Q: A leucine on a helix of PtsN, the PTS IIA-like nitrogen-regulatory protein of Gammaproteobacteria, lies amid the site that this 93-residue minibinder is modelled to cover.

The target sequence is MPTTGILSPSAIRLDDDSPSKKRALEHAAQLLAPDDVELSERIYERLLERERLGSTGLSGGVALPHARMPEIKQTRGAFLRLTTPIDFDSIDGRPVDLVFALLVPEEATEEHLKLLAELARMFNDPAMRNELRHAAKEQAYDLLTRHIAHDAA

The starting binder is NKELLFKIEGEDEDGNTFRVMIILEGDTLRMSIVYNGDEIDFPFGKANDRELVQALIALLQKILDTLLEEFGEKVLPEKYYLKEIEKLRKKLQ

Co-folded model of the target and the binder:
């Protein structure tokens, strides 16, 4: 069991029924802080504040919402696969069904840049996107943590 | 056979530094991010892949937005790097 990983199985939700960007960000915040309603609400606010500065939609139906927070001591990730793709104002105009939310400590700029680059590179692979769209939960966890844990270490 | 397509760098009052570059090596676009001397350098994909170029520009903007949060408008004005991104976009058309 990796002790330095940023993603746990409980932070993966497949077949999420979010109908909008705001609801998807709210669900991502819940996954990033399970069992801590106050922290989850603050995470949601930070994700939404970042999104208002400019869409975190990438291309190919992917979004990488992200934020930095002083209350966070270790980087956390959450992954959502949406049942119905939603409008995310992505640069290619494609609606989003794959969401990876990233939350980092406020002073972890190098780690943040490295993870953004790695996640964007991973999700730019059409084969990876296709596998994630058809994966069961354990398969999705293996796909995501194989890439993230290897590069984060 | 390398061609520099994009470069932005800066330094704050405390001596923290960054540099972001997009490099065309052969037919492959590479991104280089240096933060306080530590480099992240990777190939992103082929320059003639329109979907990939859009994804690279989106990633570049996210990287610069993150650096703006740390270094501030004085060091990295948003208007400045958005103009530089637009120059890159035209070059890659």
């Amino acid at each position: 069991m990796p002790t330095t990983g940023i993603l746990s199985p409980s932070a993966i939700r497949l077949d999420d029924d979010s109908p909008s960007k705001k609801r998807a960000l709210e669900h991502a915040a819940q996954l990033l802080a399970p069992d801590d309603v106050e922290l989850s609400e603050r995470i949601y606010e930070r994700l939404l504040e970042r999104e208002r500065l400019g869409s975190t939609g990438l291309s190919g139906g992917v979004a990488l919402p992200h934020a930095r927070m002083p209350e966070i001591k270790q980087t956390r990730g959450a992954f959502l696969r949406l049942t119905t793709p939603i409008d995310f104002d992505s640069i290619d105009g494609r609606p989003v069904d794959l969401v990876f939310a990233l939350l980092v400590p406020e002073e972890a700029t190098e780690e943040h840049l490295k993870l953004l680059a790695e996640l964007a590179r991973m999700f730019n692979d059409p084969a990876m996107r296709n596998e994630l769209r058809h994966a069961a939960k354990e398969q999705a966890y293996d796909l995501l943590t194989r890439h993230i844990a290897h590069d984060a270490a | 056979n390398k061609e520099l397509l994009f470069k932005i760098e800066g330094e704050d009052e405390d001596g923290n530094t960054f540099r972001v570059m997009i490099i065309l090596e052969g037919d492959t676009l590479r991104m280089s991010i240096v933060y306080n001397g530590d480099e992240i350098d990777f190939p992103f994909g082929k320059a003639n892949d329109r979907e990939l170029v859009q994804a690279l520009i989106a990633l570049l903007q996210k990287i610069l937005d993150t650096l703006l949060e740390e270094f501030g408008e004085k060091v990295l004005p948003e208007k400045y790097y958005l103009k530089e991104i637009e120059k890159l976009r035209k070059k890659l058309q």

What surrounds that leucine, the target's L113?

A: The binder's Y35 reaches it from strand 3, and I63 and T66 from helix 1. Every structure and binding effect here is a computer prediction, not a measurement. Each round edits the template, meaning the best design so far, and is judged against it.

Q: The binder's Q54, on helix 1, only grazes the target's I91 and D92. Could Q54→D boost predicted binding?

A: No, it is predicted to reduce binding. The variant has no reliably placed complex, so there are no contacts to explain the loss.

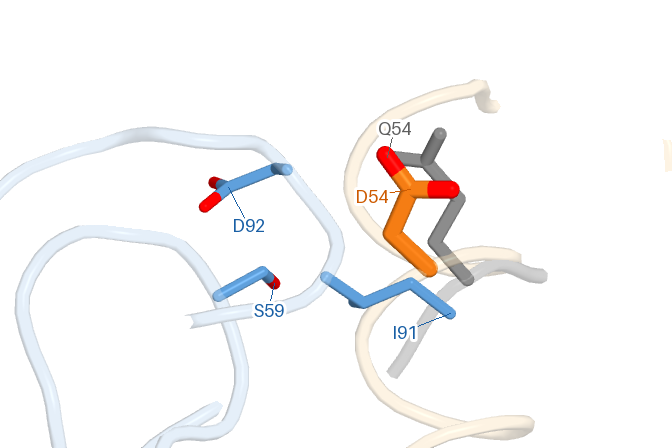
Q54→D near S59, I91 and D92, with the old side chain gray, the new one orange and target residues blue. Throughout, dashed lines are the polar contacts of just the one model drawn; the discussion ignores those that don't recur across predictions.

Q: On binder strand 4, I40 rests against the target's K114, and F42 against A117 and R121. Is I40→Y/F42→L an upgrade over the template?

A: No, it's a predicted downgrade, with no trustworthy binding geometry. Reshaping both side chains may spoil the strand's fit along the target helix, though neither edit can be blamed alone.

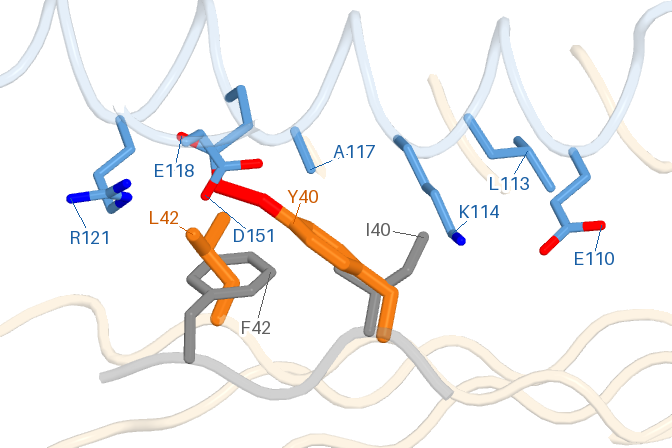
I40→Y/F42→L with target residues including K114, A117 and R121.

Q: I need a binder at least as good as the template. F42→Y/L52→M changes that same phenylalanine and a helix 1 leucine that brushes the target's N124. Does it clear that bar?

A: No, it is expected to fall short, and its placement is uncertain. The added hydroxyl, the long methionine or both could be responsible.

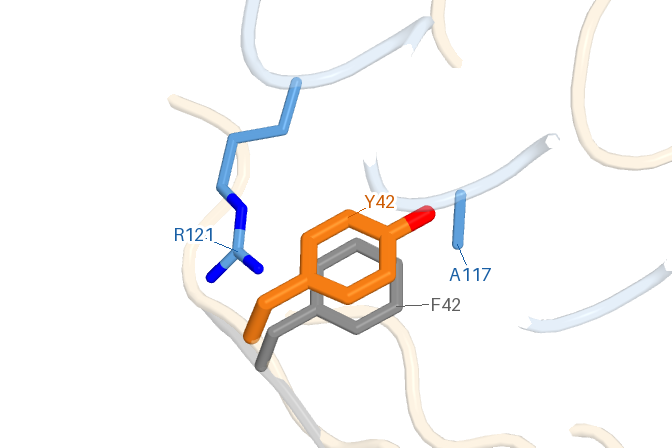
F42→Y beside the target's A117 and R121.

Q: E69, on binder helix 1, forms a salt bridge with the target's R68. Could E69→Q strengthen the modelled binding?

A: No, it is predicted to weaken it. No dependable pose emerges, but a neutral amide cannot keep the charge pairing with arginine, which is a plausible cost.

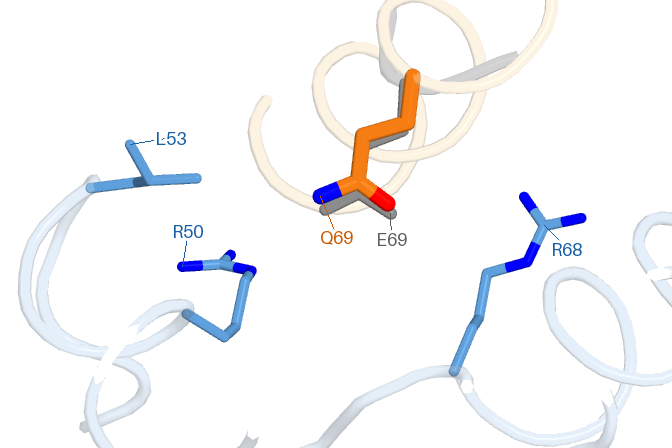
E69→Q with the target's R50, L53 and R68.

Q: Back on strand 4, I40 meets the target's K114 and F44 meets N124. Is I40→Q/F44→T an upgrade?

A: No, it's a computed downgrade, and the binder finds no clear position. Trading two hydrophobic side chains for polar ones probably removes useful packing.

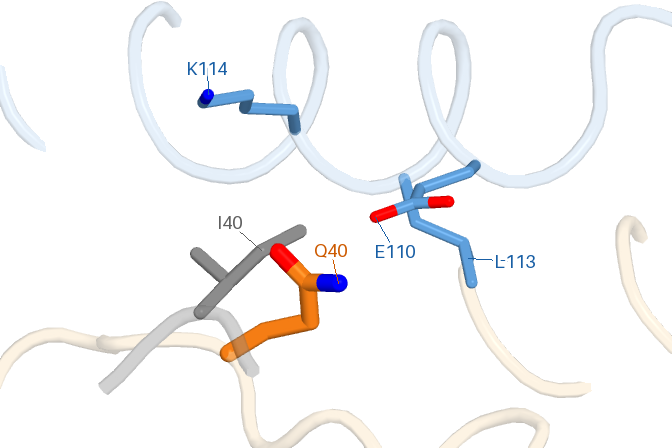
I40→Q near the target's E110, L113 and K114.

Q: The binder's Y35 lies across the target's T109, E110 and L113. Does Y35→S at least match the template?

A: No, it falls short in the prediction. The bound arrangement is unresolved, but serine is presumably too short to cover what the ring covers.

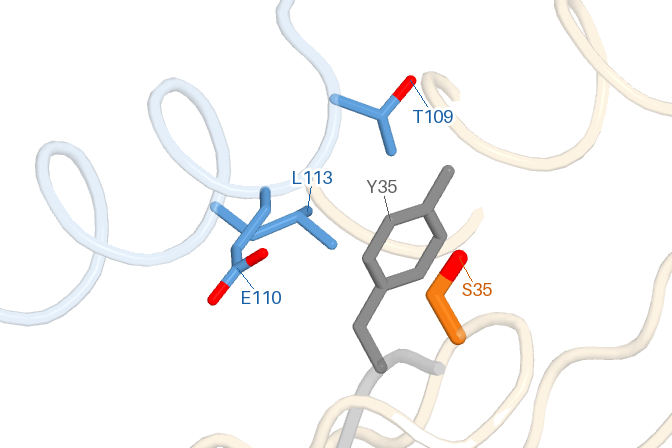
Y35→S facing the target's T109, E110 and L113.

Q: Y35→N/I57→F replaces that tyrosine along with a helix 1 isoleucine that just reaches the target's I91. Could the pair boost predicted binding?

A: No, it is expected to reduce binding, so the starting design remains the template. There is no convincing pose. Loss of the tyrosine ring would fit the serine result, although I57→F may contribute.

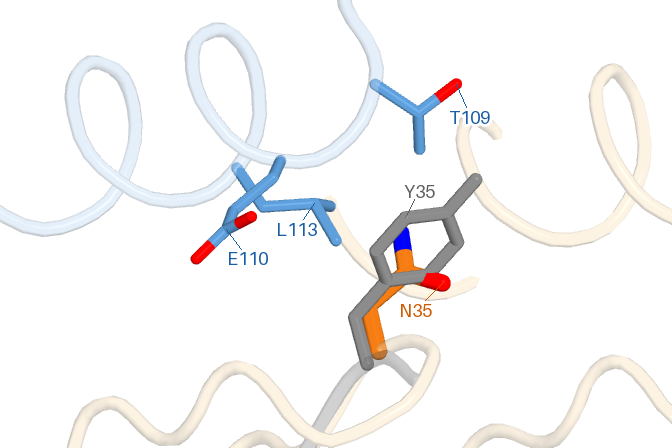
Y35→N, overlaid on the earlier design's pose, with the target's T109, E110 and L113.

Q: The binder's L52 makes only glancing contact with the target's N124. Is L52→S an upgrade?

A: Yes, it's a large predicted upgrade, and it becomes the template. S52 hydrogen-bonds to N124. Elsewhere, F44 gains packing against the target's A120, the backbone of E51 bonds to the target's S59, and Q54 settles against the target's D92. A small polar side chain seems to suit the asparagine while letting this end of the helix sit closer.

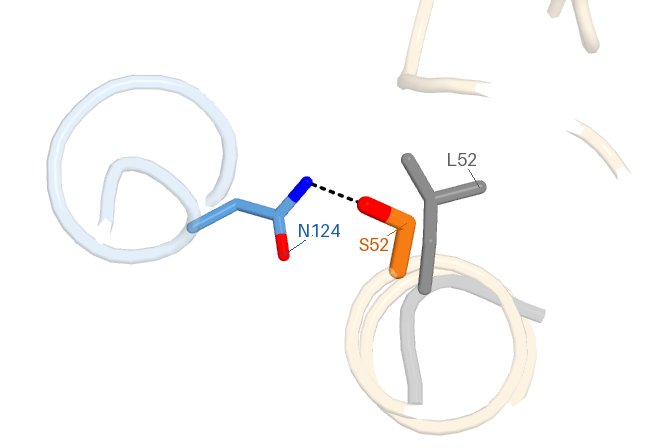
L52→S beside the target's N124.

Q: Q54 now leans on the target's D92, while its neighbor A55 skims the target's L58, S59 and N124. Does Q54→D/A55→G clear the bar set by this template?

A: Yes, it is predicted to surpass it, and both edits carry forward. The G55 backbone hydrogen-bonds to S59, D54 contacts I91 and D92 despite the like charge, and the binder's E70 gains a salt bridge to the target's R68. Removing a methyl may let the target loop approach. Q54→D alone fared worse, but on a different template, so glycine's share is not isolated.

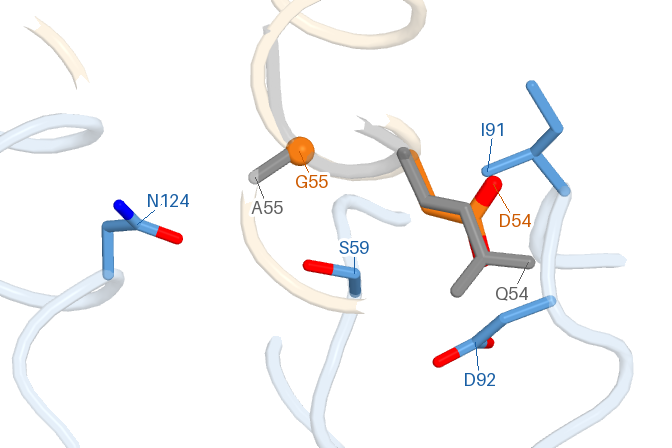
Q54→D/A55→G with the target's S59, I91, D92 and N124.

Q: L59, midway along binder helix 1, nestles against the target's L116, A117 and A120. Could L59→V tighten the modelled binding?

A: No, it is predicted to loosen it. Valine keeps only A120, apparently lacking the reach to fill this hydrophobic patch.

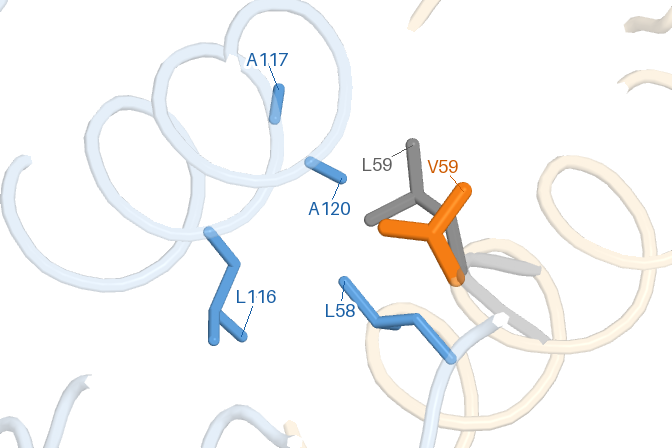
L59→V among the target's L58, L116, A117 and A120.

Q: The binder's D54 touches the target's I91 and D92, and R89 on helix 2 also touches I91. Is D54→F/R89→I an upgrade?

A: No, it's a sideways move in the prediction, and the template stays. F54 keeps both contacts without the charge repulsion, while I89 has no lasting contact with the target. A gain and a loss may cancel, or neither may matter much.

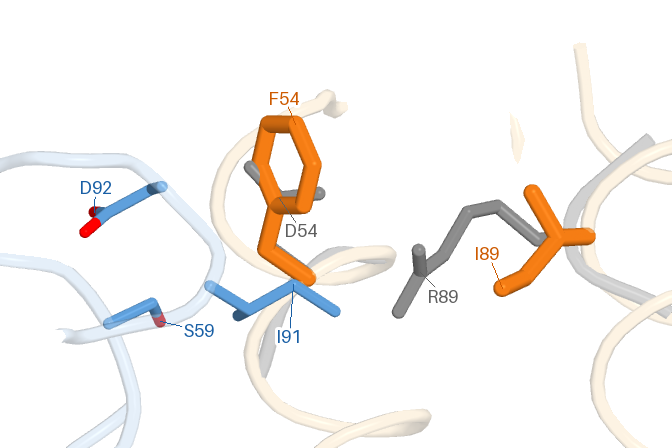
D54→F/R89→I near the target's S59, I91 and D92.

Q: On binder helix 1, S52 bonds to the target's N124 and L67 sits against L113. Is S52→T/L67→S at least as good as the template?

A: No, it is computed to fall far short, with no credible bound position. Threonine's extra methyl may crowd N124, and serine at 67 would give up hydrophobic contact. The two effects can't be separated.

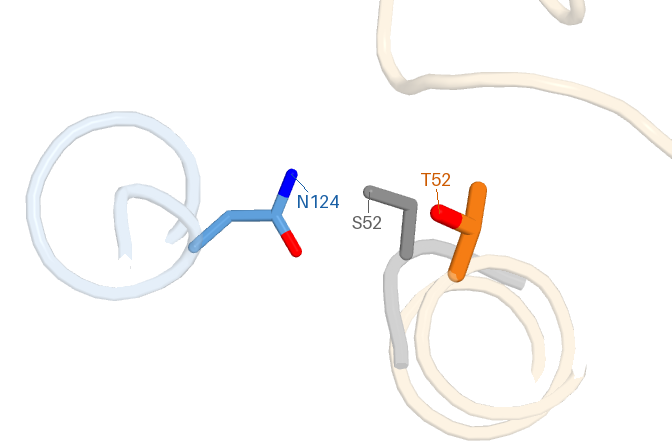
S52→T next to the target's N124.

Q: D38, on binder strand 4, lies against the target's E110, acid beside acid. Could D38→K boost predicted binding?

A: No, binding is expected to stay level, so D38 is kept. K38 forms a salt bridge with E110, but the binder's E70 loses its bridge to R68. That may be an even trade, or charge here may count for little.

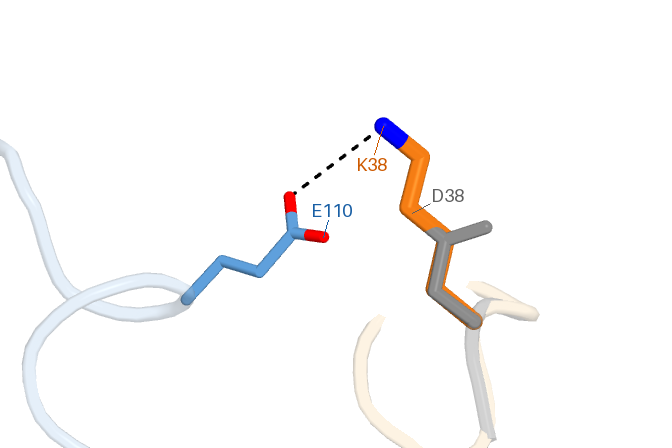
D38→K beside the target's E110.

Q: The binder's L59 covers the target's L116, A117 and A120, and T66 contacts H112 and L113. Is L59→F/T66→D an upgrade?

A: No, it's a large predicted downgrade. F59 keeps those partners and adds the target's L58. D66 forms a salt bridge with R50 and hydrogen bonds with the target's H66 and H112, but leaves L113. The binder also loses packing from F44 to R121, K62 to H66 and L67 to L113, and its E51 nears the like-charged D92. The new contacts seem to come at the expense of the overall fit.

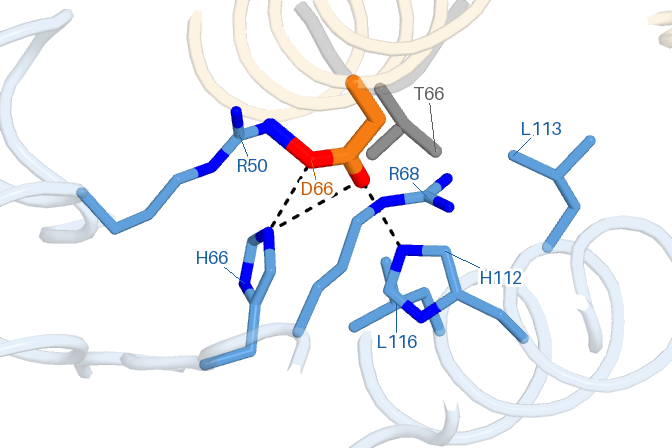
T66→D with target residues including R50, H66, H112 and L113.

Q: The binder's F44 lies on the target's A120, R121 and N124. E51, on helix 1, pairs with the target's R94 and R129 and bonds to S59 through its backbone. Does F44→M/E51→D clear the template's bar?

A: No, it is expected to fall short. M44 loses A120. D51 retains S59 and R129, but loses R94 and sits near the negative D92. Aspartate may be too short to serve both arginines, though the missing ring could matter too.

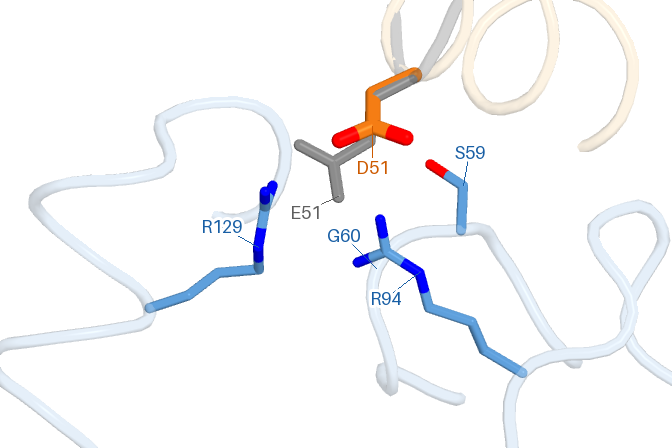
E51→D with the target's S59, G60, R94 and R129.

Q: The binder's Y35 spans the target's T109, E110 and L113, and S52 hydrogen-bonds to N124. Could Y35→I/S52→A improve the computed binding?

A: No, it is predicted to reduce binding sharply. I35 holds only L113, and A52, lacking a hydroxyl, hardly meets N124. The binder's I63 also slips off L116, and E51 approaches D92. Lost ring packing and the lost hydrogen bond may both contribute.

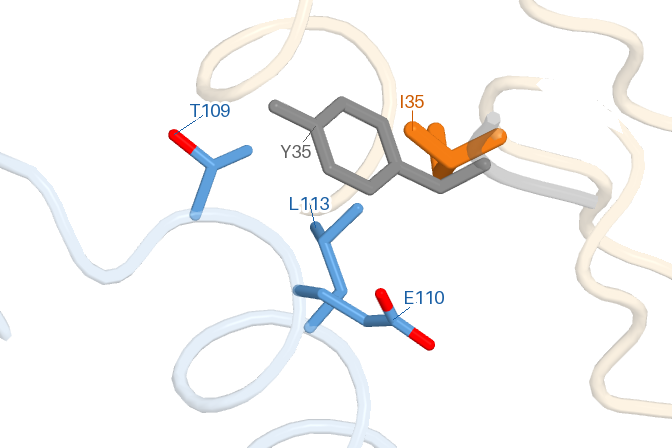
Y35→I against the target's T109, E110 and L113.

Q: The binder's T66 is tucked against the target's H112 and L113. Is T66→N an upgrade?

A: No, it's a modelled downgrade. N66 hydrogen-bonds to the target's H66 and H112 and, through its backbone, to R68. Yet both it and Y35 lose L113, and E70 loses its salt bridge. As with aspartate here, extra polar bonds apparently don't repay the lost packing.

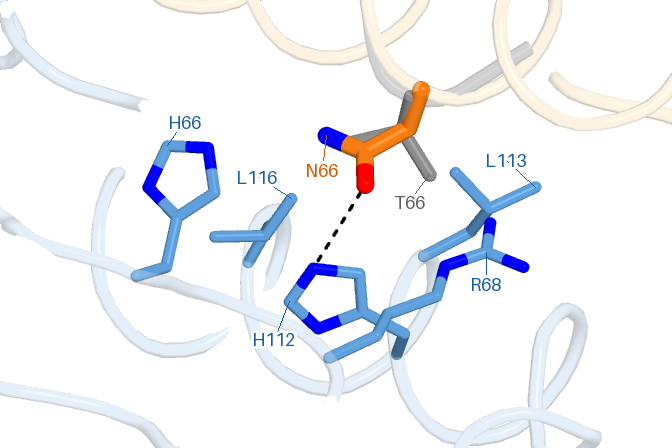
T66→N with the target's H66, R68, H112, L113 and L116.

Q: A58, on binder helix 1, touches the target's loop residue L58. Does A58→M at least match the template?

A: No, it is predicted to fall short. Methionine keeps L58 and reaches I91, but the binder loses packing from D54 to D92 and I57 to I91, along with the bond from G55 to S59. E51 also nears D92. The added bulk probably props the helix away from the target's loops.

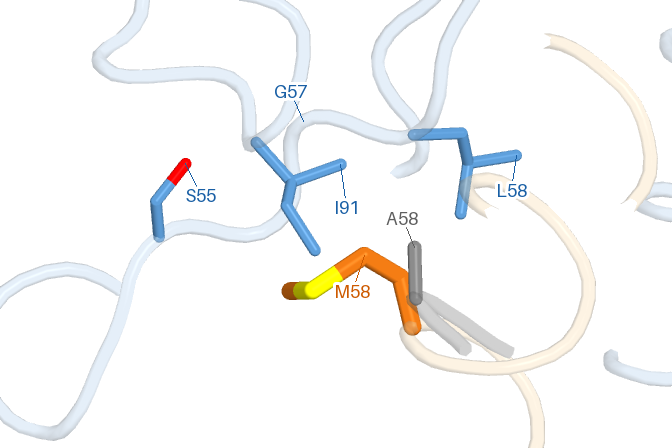
A58→M among the target's S55, G57, L58 and I91.

Q: Which design ranks highest overall?

A: The one carrying L52→S/Q54→D/A55→G, which is predicted to bind far better than the start and has a confidently modelled interface.

Its sequence is NKELLFKIEGEDEDGNTFRVMIILEGDTLRMSIVYNGDEIDFPFGKANDRESVDGLIALLQKILDTLLEEFGEKVLPEKYYLKEIEKLRKKLQ

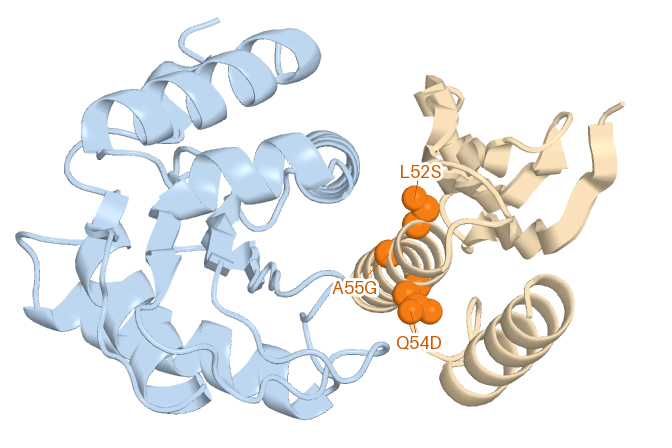
The whole final complex, with the target pale blue, the binder pale orange and side chains that differ from the start as orange spheres.

Q: What does this target want from a binder?

A: The predictions favor small residues where binder helix 1 meets the target's L58, S59 and N124. The clearest case is serine at 52, with its hydrogen bond. Alanine suits 58, and glycine at 55 does well together with aspartate at 54.

Along the target helix from T109 to R121, they favor packing from the binder's tyrosine at 35, leucine at 59 and threonine at 66. I40, F42, F44 and L67 appear to help, though that evidence comes from paired edits. Around this core, they favor glutamates facing arginines: E69 for R68, and probably E51 for R94 and R129. Binder position 38 tolerates either charge, and 54 and 89 can change together with little predicted effect.

They argue against adding bulk at 52 or 58, shrinking 35 or 59, neutralizing 69, and giving up packing on the target's L113 for extra hydrogen bonds.